User: A phenylalanine in a loop crowded with aromatic residues marks this site on Blc, an outer membrane lipoprotein from Gammaproteobacteria. I have a 64-residue minibinder for it.

Target sequence: MRSLFCLLCGLLLTACTGMADGIRPVTGFQLDRYLGTWYEIARLDHSFERGLEEVSASYSLRDDGGVRVINRGKQSNGSWREAEGKAYFVDKPDEARLKVSFFGPFYGGYNVIDLDPDYQLSLVTSYNHDYLWILSRSPNPPKAKVDALVAKARGLGFATDKLIWVKQPG

Starting binder: EEELEFDEEEMKEAAEELAENGTDEDIRQFAKNAYKYALFNGMSKKSAYSTIKKFYYLLKEALQ

Computed backbone of the complex, before any changes:
Amino acid sequence: MRSLFCLLCGLLLTACTGMADGIRPVTGFQLDRYLGTWYEIARLDHSFERGLEEVSASYSLRDDGGVRVINRGKQSNGSWREAEGKAYFVDKPDEARLKVSFFGPFYGGYNVIDLDPDYQLSLVTSYNHDYLWILSRSPNPPKAKVDALVAKARGLGFATDKLIWVKQPG
Amino acid sequence: EEELEFDEEEMKEAAEELAENGTDEDIRQFAKNAYKYALFNGMSKKSAYSTIKKFYYLLKEALQ
């Protein structure tokens, strides 16, 4: 639970990120290279996507300078869910620290904490170790690269033994 | 402590739109949906309720 004291202090300190030790957003981030579609390979599960398969996120530019987010996932009964949101950089656009909303005034965190130089595999968290996603440009990324990313996430303190491995086509 | 961040200016805009163009049912439905969304996405009951109290306060100001 984020306290009001953190909100008041946040105006004075950029270091008050709400992230655990050793977890930092990617710097040198190029949004234009991150746009397009990403497939969710693994997640730490939460009610908002429980049971979903074939999950993807598509990012595009909004007219207001923000990022349009379209999340899609297939429910257990075979029908699709889609949600549209908006994202904005919290600070500088070359730091992969964003806030995302799917309902008006409420924003969650979106922090890219590992990203390969070719923008093919992305490790994303929110504010703490309860939130983790592995995103890929391919629905079937190379196993060795995924395993290395999981090992990195484990070293950062994430409960990688609880990852849900998302079914994707192919 | 991980909760959704609350943007008061966007809440004010929603309240103003509902004050101008919303029915009583539109207002109630917005508050209900905002509360449910906040809870399902990790906000505590106390914090979610506080944001709804803020909504009604802003709505009251907009209706004056």

How do they fit together?

Reply: Every structure and outcome here is a prediction, with no measurement behind it. That phenylalanine is the target's Phe106, in a loop with Phe102, Phe103, Pro105 and Tyr107. The binder's N-terminal loop runs alongside it, helix 1 meets the proline and tyrosine, and helix 2 lies against the phenylalanines.

User: I need a candidate at least as good as the incumbent, the best design so far. Does E2I clear that bar?

Reply: No, it is predicted to fall short. The binder's Glu2, in the N-terminal loop, only grazes the target's Tyr127. The isoleucine version has no reliable pose, so contacts cannot explain the loss. The starting design stays.

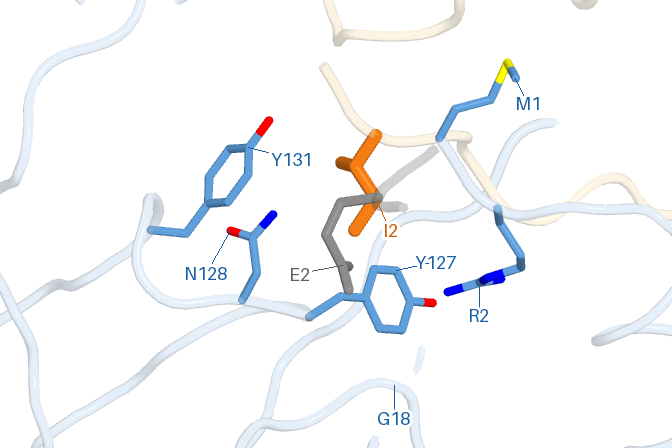
E2I is overlaid on the earlier pose near target Tyr127, Asn128 and Tyr131, with the old side chain gray, the new one orange and target residues blue. These views use one predicted model apiece and draw its polar contacts as dashes; the text counts only contacts that most of the models share.

User: True or false: M43V would cost the binder some predicted binding.

Reply: True, modelled binding drops. The binder's Met43 reaches the target's Phe106 from the loop after helix 2. Valine may be too short to do the same, though this candidate cannot be placed with confidence. Methionine stays.

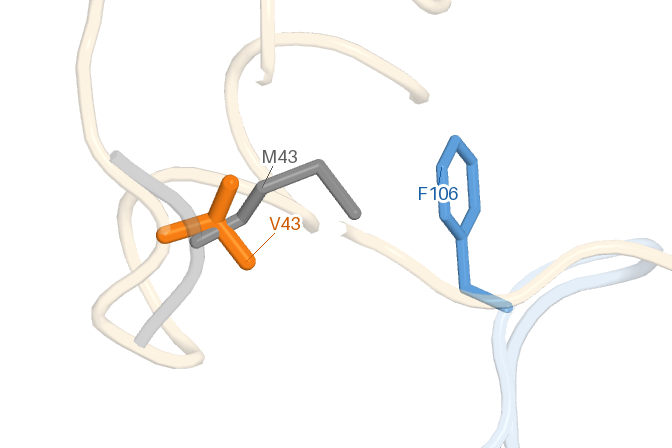
M43V is overlaid on the earlier pose beside target Phe106.

User: Predict the consequence of E3P for target engagement.

Reply: Probably stronger engagement. The binder's Glu3 hardly reaches the target's Tyr127, whereas proline rests against it. A nonpolar ring plausibly suits that aromatic surface better than a carboxylate does. Although binder Glu5 stops packing against target Tyr107, this candidate becomes the incumbent.

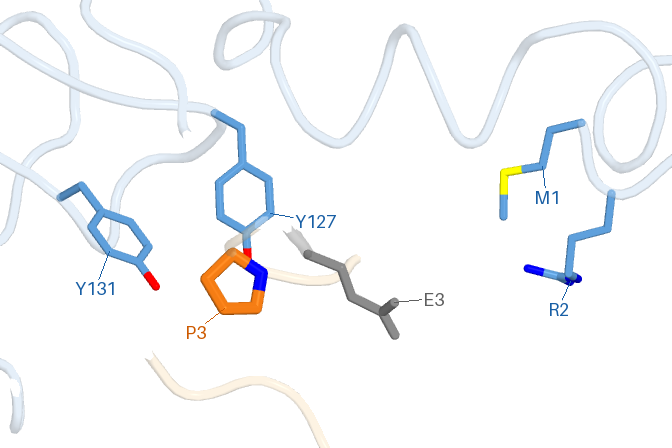
E3P is shown with target Tyr127 and Tyr131.

User: Does E2D+N41V render the binder less effective?

Reply: Yes, it is expected to be less effective. The binder's Asp2 loses the faint touch that glutamate makes with target Tyr127. On helix 2, Asn41 lies against target Phe48, while valine only brushes target Tyr127 and Tyr131. The salt bridge to target Lys99 also passes from binder Asp7 to Glu5. Either swap could be responsible, and neither is kept.

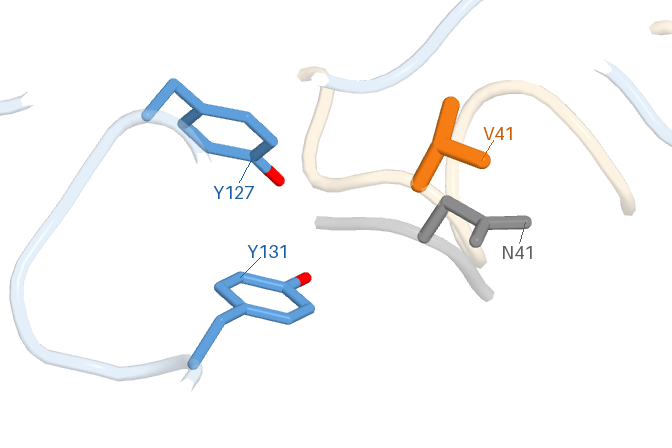
N41V is shown near target Tyr127 and Tyr131, with the old binder overlaid on the new pose.

User: Does E1Q+F6V at least match the incumbent?

Reply: Yes, and it is predicted to surpass it. At the binder's tip, Gln1 removes a negative charge, keeps a light touch on target Tyr127 and adds one on Asn128. Further along the loop, Phe6 contacts target Pro105 and Phe106, while the smaller valine contacts only Phe106. These contacts do not readily explain the gain, and neither swap can be credited alone. Both carry forward.

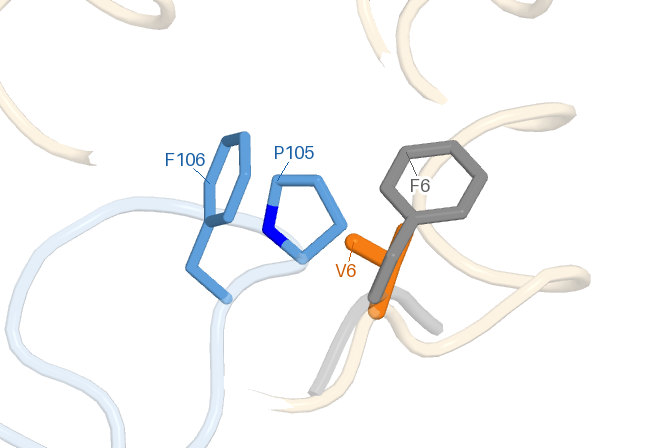
F6V is shown with target Pro105 and Phe106.

User: True or false: Y37L+N41Y would cost some modelled binding.

Reply: True, and the predicted loss is large. The binder's Tyr37, on helix 2, spans target Phe102, Phe103 and Phe106, but leucine misses Phe102. Binder Tyr41 settles against target Phe48, which asparagine only skims in the incumbent, while binder Met43 leaves target Phe106. Thinner coverage of the phenylalanine cluster is a plausible cause, though the two swaps are not separated here. The incumbent stays.

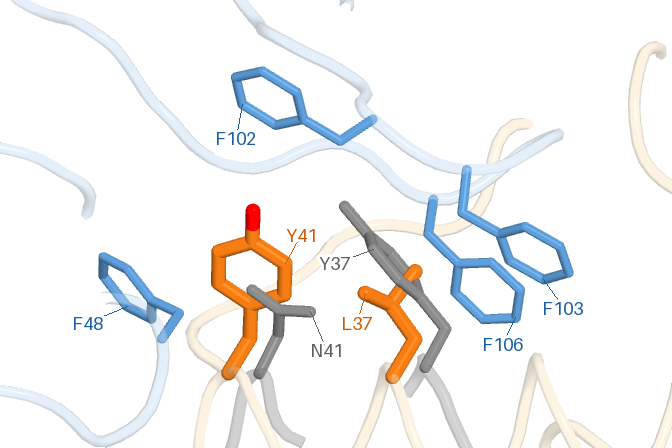
Y37L+N41Y is shown with target Phe48, Phe102, Phe103 and Phe106.

User: What do you predict P3M+F30L does to engagement?

Reply: Probably far weaker engagement. The binder's Met3 presses against target Phe48 and Tyr131, where proline now makes only glancing contacts. On helix 2, Leu30 meets target Phe103 as phenylalanine does, and binder Val6 gains target Pro105. Nothing in those contacts accounts for the drop. Losing the aromatic ring at position 30 may matter, but so may adding methionine. Both swaps are dropped.

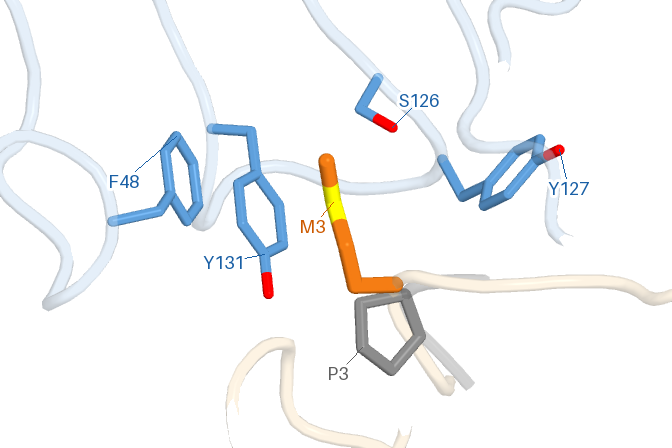
P3M is shown with target Phe48, Tyr127 and Tyr131.

User: Does A34E make the binder less effective?

Reply: Yes, computed binding is weaker. The binder's Ala34, on helix 2, nestles against target Phe103 and Phe106, and glutamate keeps only Phe106. Binder Phe30 also loses target Phe103, and binder Tyr37 loses target Phe102. A longer, charged side chain probably fits poorly in this greasy spot and unsettles its neighbours. Alanine stays.

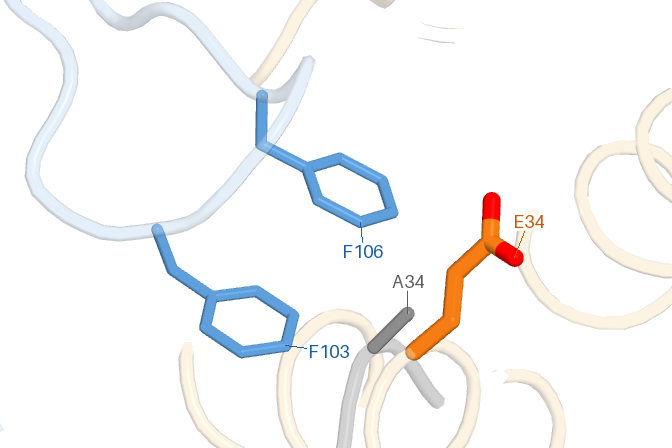
A34E is shown with target Phe103 and Phe106.

User: I need something no worse than the incumbent. Does Y37V qualify?

Reply: No, it is predicted to fall far short. Of the three target phenylalanines that binder Tyr37 touches, valine reaches only Phe103. This swap isolates the position, and suggests that a small branched side chain cannot replace a broad ring bridging the cluster. The earlier leucine candidate fits that reading. Tyrosine stays.

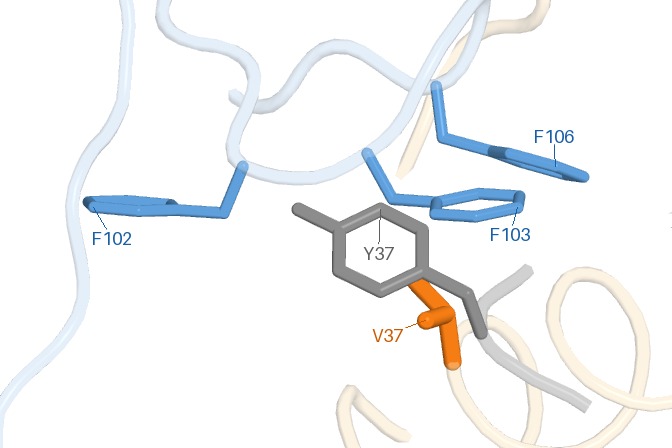
Y37V is shown with target Phe102, Phe103 and Phe106.

User: True or false: F30Y would give up some predicted binding.

Reply: False; it gains modelled binding. The binder's residue 30 lies against target Phe103 with either ring. Tyrosine keeps the aromatic surface and adds a hydroxyl, which might suit a partly exposed edge, but no new contact explains the improvement. This candidate becomes the incumbent.

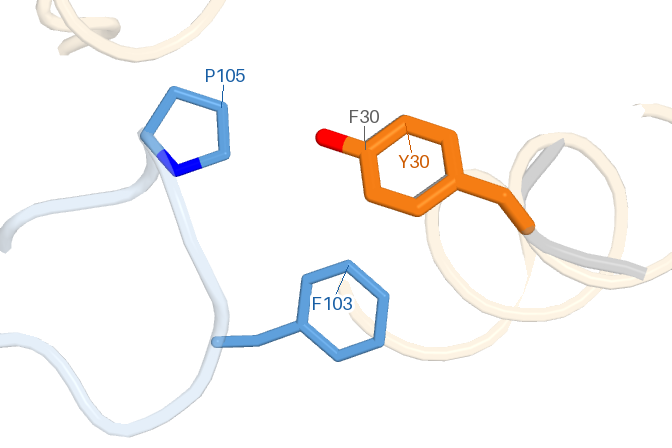
F30Y is shown near target Phe103 and Pro105, with the old binder overlaid on the new pose.

User: Predict how A38F affects engagement.

Reply: Probably little change. Both alanine and phenylalanine at this helix 2 position touch target Phe106. With the larger ring, binder Met11 gains contact with Phe106 and binder Tyr37 hydrogen-bonds to the backbone of target Phe102. However, binder Leu4, Ala34 and Met43 all lose Phe106. The extra bulk seems to trade one set of contacts for another, and the incumbent keeps alanine.

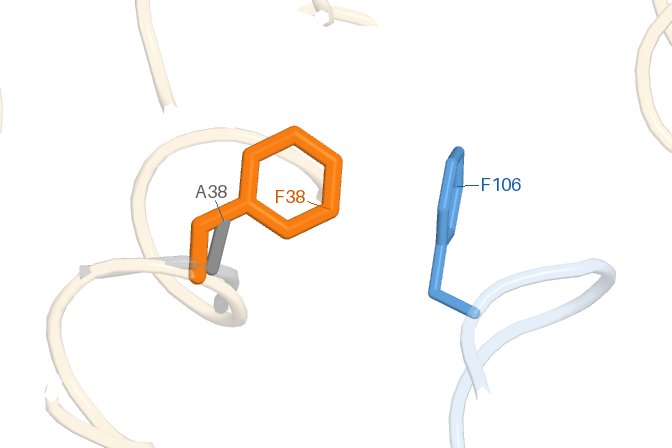
A38F is shown with target Phe106.

User: Is the binder less effective with Y30W?

Reply: No, it is expected to be about equally effective. The binder's Trp30 keeps tyrosine's contact with target Phe103 and extends to Pro105, while binder Ala38 loses target Phe106. There appears to be room for a larger aromatic, with no net benefit. Tyr30 stays.

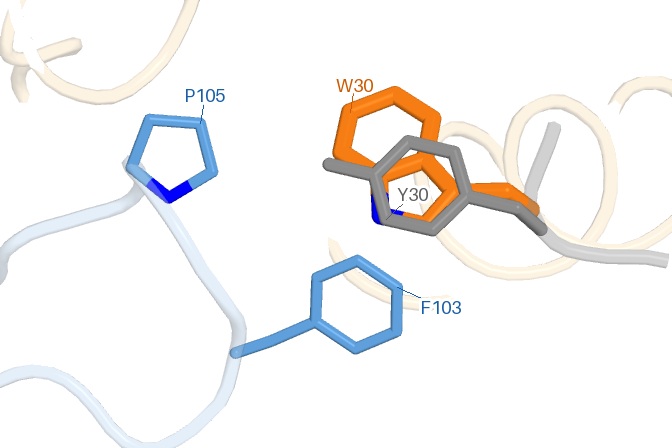
Y30W is shown with target Phe103 and Pro105.

User: Does P3I meet the bar the incumbent sets?

Reply: Yes, it is predicted to roughly match it. The binder's Pro3 rests on target Tyr131 in this incumbent, and isoleucine does likewise. That suggests nonpolar contact matters more here than proline's rigidity. Proline is retained.

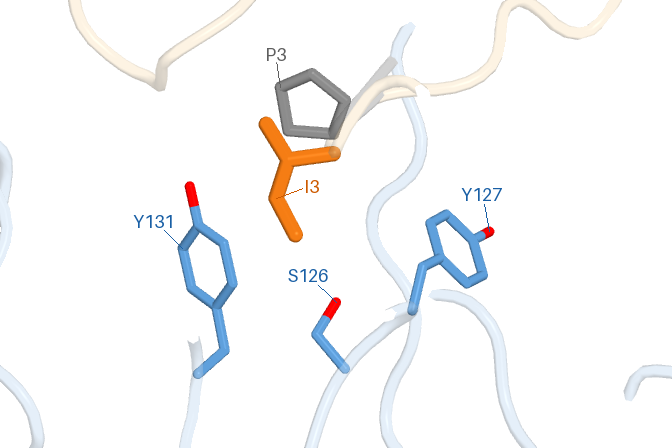
P3I is shown with target Ser126, Tyr127 and Tyr131.

User: True or false: F40Y would cost some computed binding.

Reply: False; predicted binding is about the same. The binder's Phe40, late in helix 2, touches target Ser47 and Phe48, and its backbone hydrogen-bonds to Ser47. Tyrosine keeps that bond and the Phe48 contact, stops packing against Ser47 and adds a hydrogen bond to target Arg81. The new bond may do little more than replace one with water. The swap is not carried forward.

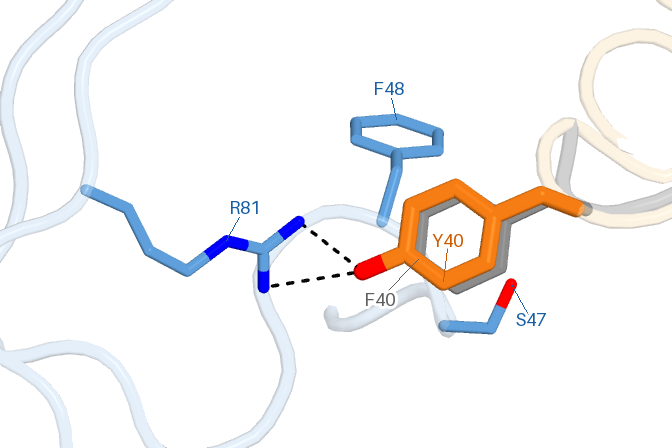
F40Y is shown with target Ser47, Phe48 and Arg81.

User: What is the likely consequence of M11L+F40D for engagement?

Reply: Stronger engagement is predicted. On helix 1, the binder's Leu11 touches target Pro105 just as methionine does. Binder Asp40 gives up the ring's packing against target Ser47 and Phe48 but keeps the backbone hydrogen bond to Ser47. The ring therefore looks dispensable, although the contacts do not show where the gain comes from or which swap supplies it. Both join the incumbent.

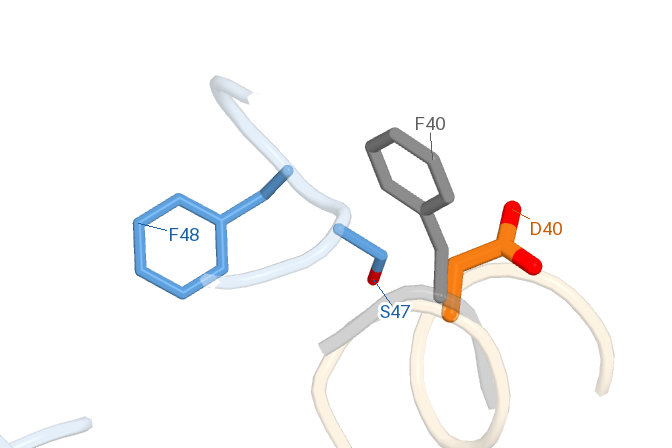
F40D is shown with target Ser47 and Phe48.

User: Does N33I leave the binder less effective?

Reply: Yes, it is modelled as less effective. The binder's Asn33, on helix 2, lies against target Phe103, and so does isoleucine, which leaves the loss unexplained. A greasier side chain is not automatically better beside an aromatic ring. Asparagine stays.

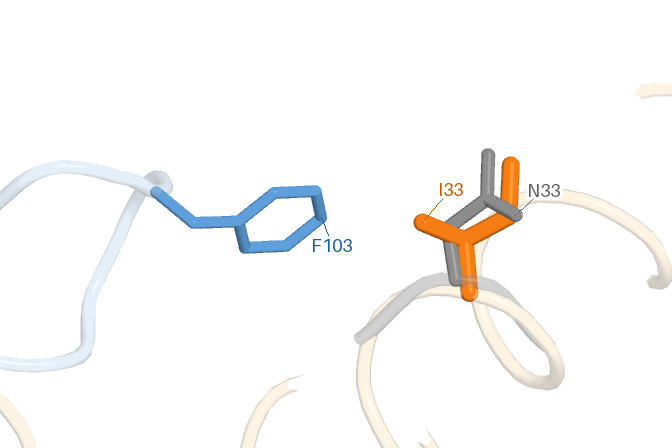
N33I is shown with target Phe103.

User: Which design comes out best overall?

Reply: The one carrying E1Q+E3P+F6V+M11L+F30Y+F40D. It is predicted to bind far better than the start, with a confidently modelled interface.

Final binder: QEPLEVDEEELKEAAEELAENGTDEDIRQYAKNAYKYALDNGMSKKSAYSTIKKFYYLLKEALQ

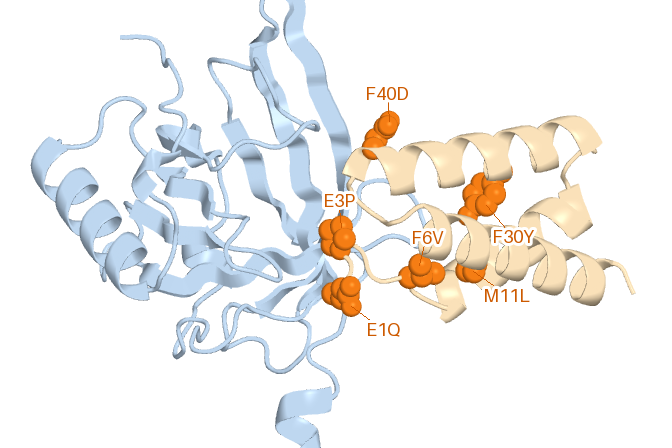
The whole final complex is shown with the target pale blue, the binder pale orange and the side chains that differ from the start as orange spheres.

User: What does this target want from a binder?

Reply: The predictions favor close coverage of the target's Phe102, Phe103 and Phe106. On the binder, that means tyrosine at 37 to bridge all three, a small alanine at 34, and tyrosine or tryptophan at 30 alongside Asn33. Binder Leu4, Val6, Ala38, Met43 and Thr51 complete the surround of target Phe106.

Polar contacts line the edge, though no swap tests them directly. Binder Glu5 and Asp7 pair backbone to backbone with target Tyr107 and Pro105, and binder Asp7 and Glu10 form salt bridges with target Lys99 and Lys86. Proline or isoleucine suits binder position 3, near target Tyr127 and Tyr131. Binder position 40 holds target Ser47 through its backbone and appears to need no ring. Binder Gln1 with Val6, and Leu11 with Asp40, are supported only as pairs.

The predictions disfavor shrinking the binder's Tyr37 or Met43 to valine, putting glutamate at 34, and replacing the polar residues at 2 or 33 with isoleucine. Extra bulk at 38 brings no expected gain.